Designing a minibinder against a bacterial pyridoxamine 5'-phosphate oxidase domain protein

The target is a bacterial pyridoxamine 5'-phosphate oxidase N-terminal domain-containing protein, possibly a single domain of it. Its site consists of β-strands with neighbouring loops and helices.

Target sequence: MNQLISKIIQHEGAATIVTYSGGEPHLTATWNSYIELDKTGQLLIPAGGYHKTESNINSGSKLIMLIASKEVAGKQGMGTGLRLTGSAVFVAEGNVFNKTKNRFNWARAVLVFTVEKIEQLI

Starting minibinder, 85 residues: DDDDDDDDFAGGSGSDEMFDKLIKAHSALSDFLQRNQDLLSADGFNNEPARAKLIAKAKSLFSEVRKKYGISFSFEFDFFPPIVQ

Modelled complex:
Amino acid sequence: MNQLISKIIQHEGAATIVTYSGGEPHLTATWNSYIELDKTGQLLIPAGGYHKTESNINSGSKLIMLIASKEVAGKQGMGTGLRLTGSAVFVAEGNVFNKTKNRFNWARAVLVFTVEKIEQLI
Amino acid sequence: DDDDDDDDFAGGSGSDEMFDKLIKAHSALSDFLQRNQDLLSADGFNNEPARAKLIAKAKSLFSEVRKKYGISFSFEFDFFPPIVQ
Repeated sequence: MNQLISKIIQHEGAATIVTYSGGEPHLTATWNSYIELDKTGQLLIPAGGYHKTESNINSGSKLIMLIASKEVAGKQGMGTGLRLTGSAVFVAEGNVFNKTKNRFNWARAVLVFTVEKIEQLI
Repeated sequence: DDDDDDDDFAGGSGSDEMFDKLIKAHSALSDFLQRNQDLLSADGFNNEPARAKLIAKAKSLFSEVRKKYGISFSFEFDFFPPIVQ
């Protein structure tokens, strides 16, 4: 499963990030090329903004991420997409943040996404 | 035609139907971001006029998506991460 995530994010594309406040979804995005899959299976995403997303997470929202690539084989041919569901935290210090800051000098934090459920949509 | 299929989205259960409509919004967002890559440079993230232009274009895009699919959602764009290098 981590291999499919890794294959998808090797191809540039938008990744949609969804959190909830009072039942209303809040959308933001990142790029596949920004996402790092670490050795523990967490996804690391540089955060320059994401203030409403962070507020929703701090209030108990799960995080849903949609990633896709037309260049990775899916269930019915070329092209696949995943719905990833889990929990997230924003980290603004320590080795993970420093590594992210070195690569993305505008980052104020790193969004650390622990994936709990993976659904292959196509 | 395509404005008939999803008009009965209830939203009350947090259902897969609402999420399927968000998948369609994801496709539109991906296309939008790729078309506007020049505004998403590293300098663009710290460039208020470029970020404001992206926000204006994104608001128009998502207004049309909300009308077409009947989805209620919010979108924050002013801190959208730039494309690397």

The site's strands include target T16, V18, the stretch from E24 to W31, I64, L66 and R83. Target E12, G48 to Y50 and W106 lie in loops, and Y34 in a helix. Nothing here is measured: all structures and outcomes are computed predictions. Each mutant is made from the best design so far and compared with it.

1. F19Y+L33M gives a large predicted gain over the starting design. The start cannot be placed reliably on the target, whereas this mutant settles with its first helix against the strands. Binder Y19 rests on target R83, and binder M33 on target A14, A29 and W31. Flexible methionine plausibly suits a patch of small side chains beside a large ring, though neither replacement is tested alone. Both are carried forward.

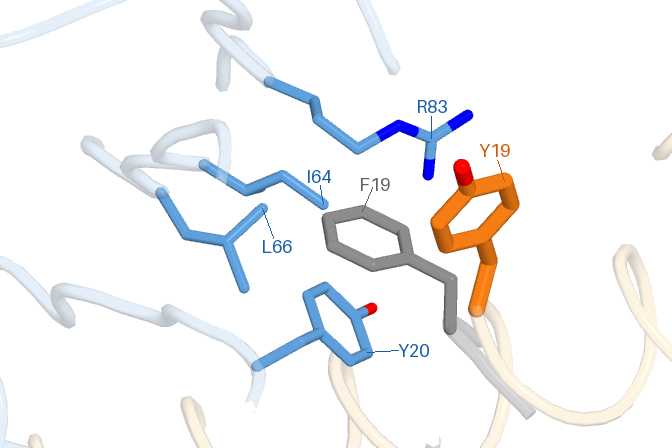
F19Y near target Y20, I64, L66 and R83, with the old side chain in gray, the new one in orange and target residues in blue. Here and below, any dashes link polar atoms that lie close in one sampled model; the text follows the consensus of the predictions, so the two can differ.

2. S13L+F73A leaves predicted binding about the same. Both positions are in binder loops. L13 reaches target Y20 and I64, where serine had no lasting contact. A73 keeps the phenylalanine's contact with target P25 but loses L27, and binder D78 loses hydrogen bonds to target T28 and Y50. Gains and losses may cancel, and neither replacement is kept.

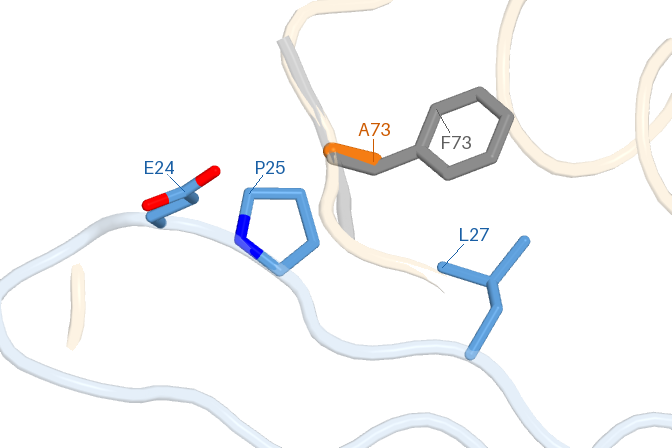
F73A with target E24, P25 and L27.

3. Y19F+L40F+F80H is predicted to bind worse. In the binder helix, F19 adds target L66 and L121 to its R83 contact, and F40 meets target W31 as leucine did. In the binder loop, H80 trades a backbone hydrogen bond with target G49 for contacts with W31, Y34 and W106. The binder shifts and its Q37 leaves target W31, so the new contacts may come at the expense of overall fit.

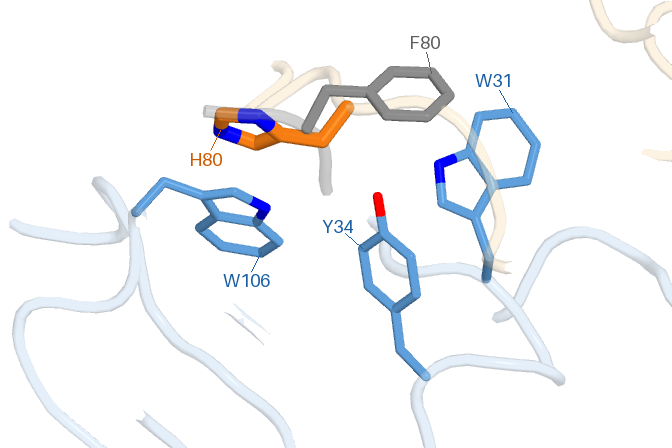
F80H with target W31, Y34 and W106, the old binder laid onto the new pose.

4. With H26I+S30F+Q37R, the predicted effect is strongly negative, and the binder no longer has a reliable placement. Beforehand, in the binder helix, H26 hydrogen-bonds to target T16 and lies against L66, S30 grazes target A14, and Q37 rests on target W31. Isoleucine cannot make the histidine's hydrogen bond, and phenylalanine may crowd the surface, but the cause is not isolated.

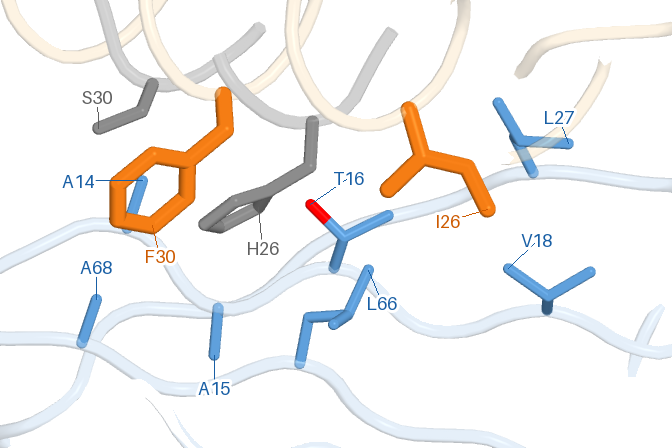
H26I and S30F with target A14, A15, T16, V18, L27, L66 and A68.

5. The modelled interaction gets weaker with F73Y+F79E. Binder loop residue F79 sits among target A29, W31, Y34 and Y50 and bonds to the backbone of G48; glutamate holds none of these contacts. A charge probably suits this largely aromatic patch poorly. Binder Y73 also loses target P25 while keeping L27, and the binder moves on the site.

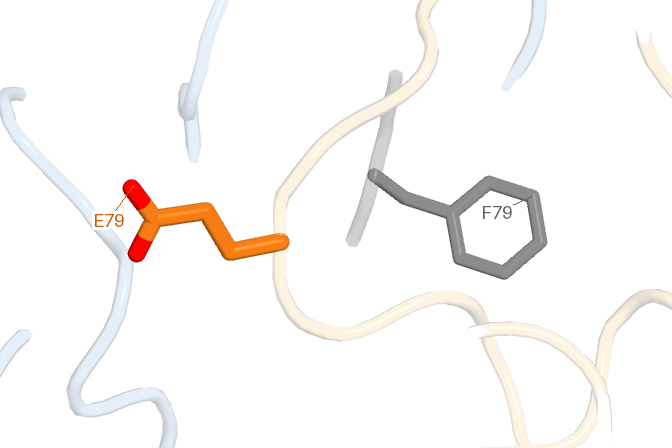
F79E, with the old binder laid onto the new pose and no target residue near enough to draw.

6. I23A+Q34M+P82K is expected to be a stronger binder. In the binder helix, M34 lies against target E12 and G13, where glutamine only skimmed the surface, while A23 gives up the isoleucine's contact with target L121. Binder loop position 82 has no lasting contact before or after. Closer packing by methionine is a plausible but unproven explanation. All three replacements are carried forward.

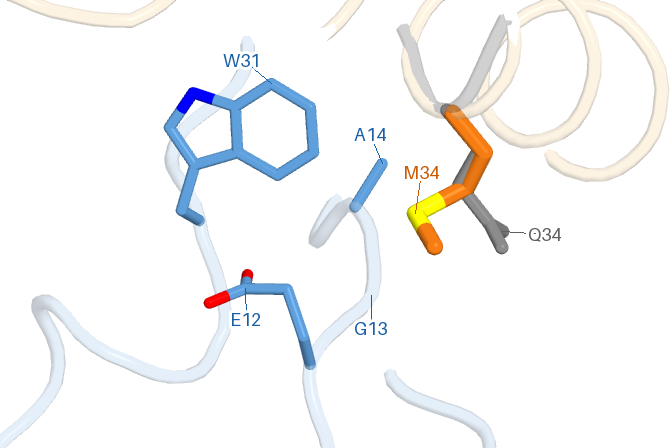
Q34M with target E12, G13, A14 and W31.

7. Y19S+F75M+E76N brings a predicted loss. Binder S19 only brushes target R83, where tyrosine covered I64 and R83. In the binder strand, M75 loses the phenylalanine's contacts with target L27 and T28, and N76 loses the glutamate's backbone hydrogen bonds to those residues. Loosened strand pairing may contribute, and a new salt bridge from binder K82 to target E12 does not make up the difference.

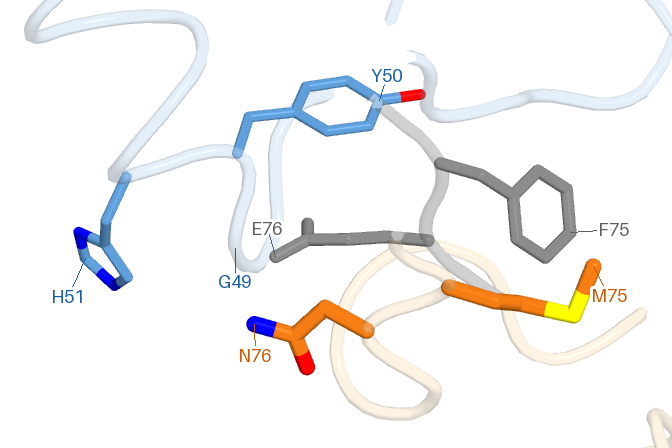
E76N and F75M with target G49, Y50 and H51, the old binder laid onto the new pose.

8. M34Q+F80Y is expected to be a weaker binder. Restoring glutamine at binder position 34 removes the contact with target E12 and G13. Binder Y80 stays on target W106 and exchanges Y34 for G48, while binder Q37 and L40 lose interactions with target W31. The result fits a useful role for M34, although the two replacements cannot be separated here.

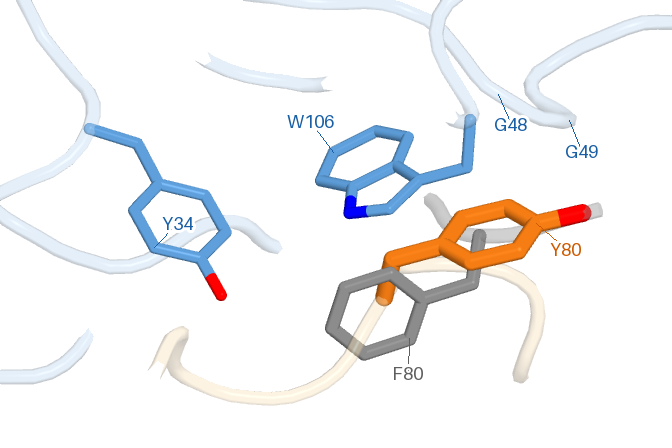
F80Y with target Y34, G48, G49 and W106.

9. S41Q+F80Y is predicted to bind far better. In the binder helix, S41 hardly reaches the target, but the longer Q41 hydrogen-bonds to target E12 and leans on W31. Binder Y80 keeps target W106, adds G48, and forms hydrogen bonds through its hydroxyl to the G49 backbone and through its own backbone to Y34. Since F80Y also appears in mutant 8, its value may depend on accompanying binder residues such as Q41 and M34. Both replacements are carried forward.

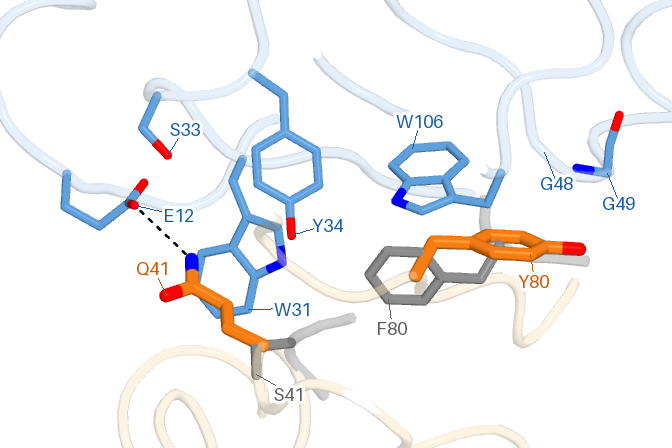
F80Y and S41Q with target E12, W31, S33, Y34, G48, G49 and W106.

10. The predicted effect of M18E+S27A+Q37Y is negative. All three lie in the binder helix. E18 loses the methionine's contact with target P25, and position 27 stays out of steady contact. Y37 keeps target W31 and adds E12, but binder Q41 loses both of these partners and bonds to target Y34 instead. The larger ring may displace its neighbour one helical turn away.

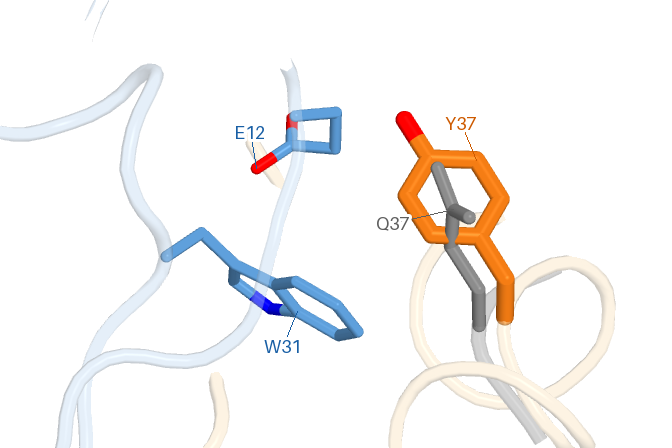
Q37Y with target E12 and W31.

11. F73A+F75L is predicted to bind worse. The smaller side chains cover less of the target strand: binder A73 keeps target P25 but loses L27, and binder L75 keeps L27 but loses T28. Binder L29 also leaves target T16. F73A is tolerated in mutant 2, so the cost may come from F75L, or S13L may have masked it in that earlier background.

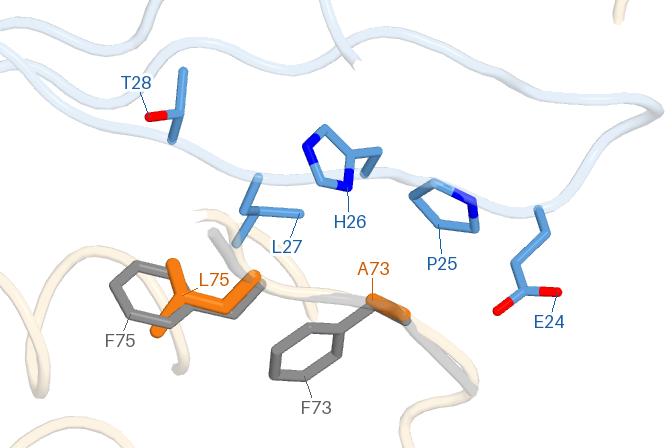
F73A and F75L with target E24, P25, H26, L27 and T28.

12. With S72K+F73S+F75L, the modelled interaction gets weaker. Binder loop position 72, previously at the fringe of the interface, now makes backbone hydrogen bonds with target P25 and L27, while binder S74 loses its bond to P25 and E76 its bond to L27. Binder S73 scarcely meets the target and L75 has no lasting contact. The two phenylalanines may help hold the strands in register.

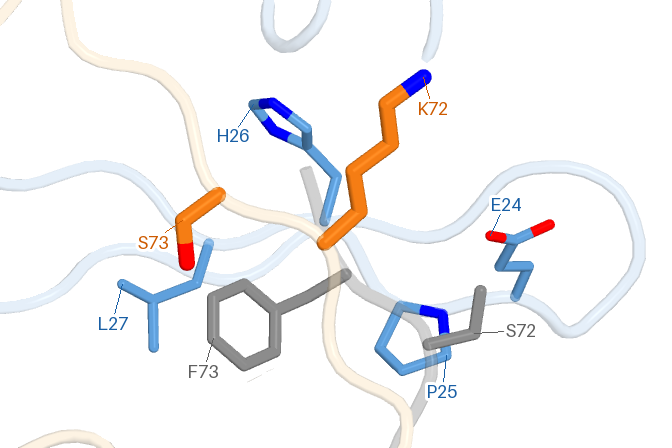
S72K and F73S with target E24, P25, H26 and L27, the old binder laid onto the new pose.

13. L40Y+E76L produces a large predicted loss. Binder Y40 meets target W31 as leucine did. Binder E76 hydrogen-bonds to target H26, bonds through its backbone to L27 and T28, and touches Y50; leucine retains none of this. The binder shifts, and its Q41 leaves target E12 and W31. Losing the strand's polar anchor is a likely cause, though added bulk at position 40 may contribute.

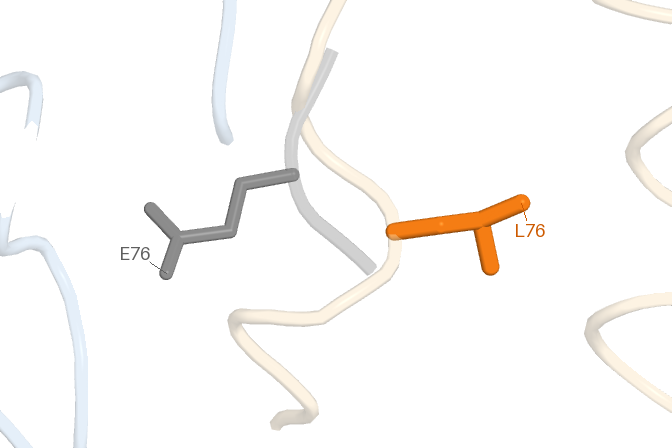
E76L, with the old binder laid onto the new pose and no target residue within drawing range.

14. A23R+F73L is expected to be a weaker binder. In the binder helix, R23 reaches target L121, where alanine only grazed L66. Binder L73 retains target P25 and L27, while binder F75 loses target T28 and binder F62 gains L27. These small contact changes do not clearly explain the result.

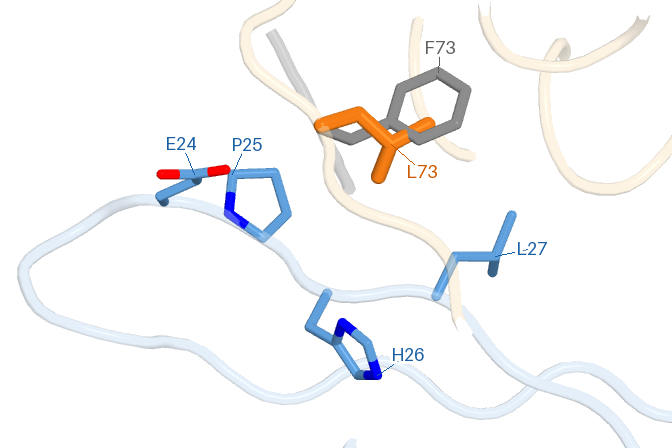
F73L with target E24, P25, H26 and L27.

15. The modelled interaction gets much weaker with L29Y+L40F+E76Q. In the binder helix, Y29 keeps target T16 but exchanges A29 for L27, and F40 stays on target W31. Binder Q76 preserves the backbone bonds to target L27 and T28 but loses the H26 hydrogen bond and the Y50 contact. The glutamate's charge may matter, or the new rings may fit poorly beneath the helix.

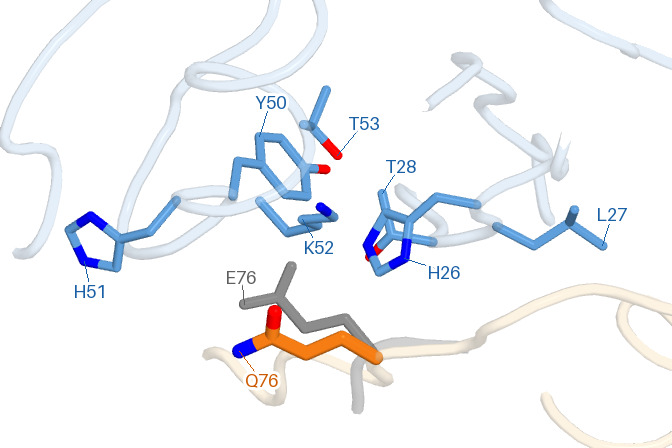
E76Q with target H26, L27, T28, Y50, H51, K52 and T53.

16. For L22A+S74Q, the predicted effect is negative. Shortening L22 in the binder helix removes its contacts with target V18 and P25. In the binder strand, Q74 keeps the backbone pairing with target P25 and L27, but rests against E24 and H26 without the serine's hydrogen bonds to them. Either the lost nonpolar contact or the lost bonds could be responsible.

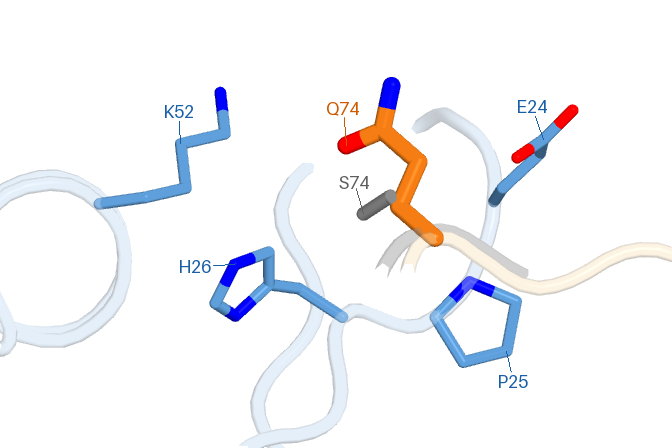
S74Q with target E24, P25, H26 and K52.

17. Q37G+Q41E+Y80M is predicted to bind far worse. Binder G37 and E41 both lose target W31, and E41 also loses the hydrogen bond to target E12, whose like charge may repel it. Glycine may loosen the helix as well. Binder M80 keeps target W106 but lacks the tyrosine's contacts with G48 and G49. A new salt bridge from binder D20 to target R83 does not compensate.

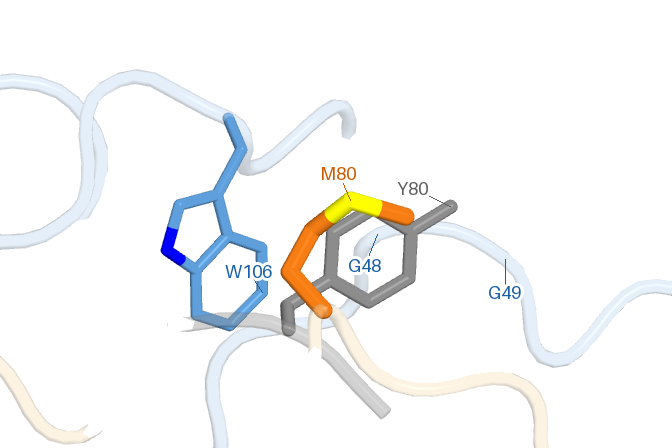
Y80M with target G48, G49 and W106.

The best design overall is mutant 9, which carries F19Y+I23A+L33M+Q34M+S41Q+F80Y+P82K. It is predicted to bind far better than the start, and its interface is modelled with confidence.

Final sequence: DDDDDDDDFAGGSGSDEMYDKLAKAHSALSDFMMRNQDLLQADGFNNEPARAKLIAKAKSLFSEVRKKYGISFSFEFDFYPKIVQ

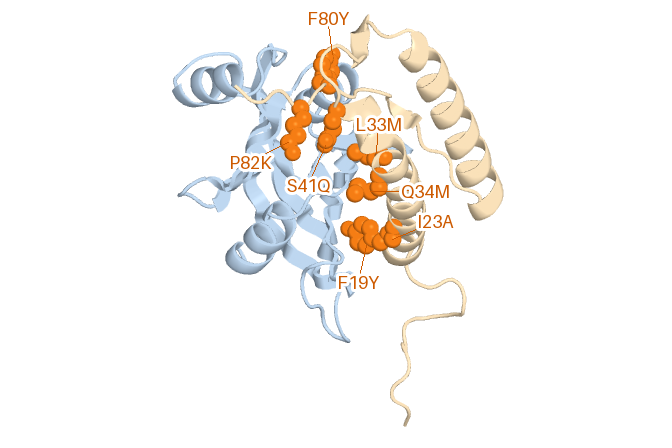
The whole final complex, with the target pale blue, the binder pale orange and the side chains that differ from the start as orange spheres.

The predictions favor a binder that combines a helix, a paired strand and a loop, although each preference is inferred from replacements made in groups. Along the helix, they favor nonpolar M18, L22, L29 and M33 over target P25, V18, T16, A29 and A14, with binder M34 beside target G13. Binder Y19 covers target I64 and R83, and binder H26 supplies a hydrogen bond to target T16. Binder Q37, L40 and Q41 gather around target W31, with the neutral amide of Q41 reaching target E12.

Along target E24 to T28, the predictions favor phenylalanines at binder positions 73 and 75, alternating with S74 and E76, which pair with the target backbone and hydrogen-bond to H26. In the following binder loop, they favor nonpolar F79 near target A29 and a tyrosine at position 80 that meets target W106 and bonds to G49. Binder P81 also lies on W106, and binder K82 forms a salt bridge with target E12.

The predictions disfavor combinations that put acidic side chains at binder positions 18, 41 or 79, add aromatic bulk at 29, 30, 37 or 40, shrink 19, 22 or 75, or replace the hydrogen-bonding H26, S74 or E76.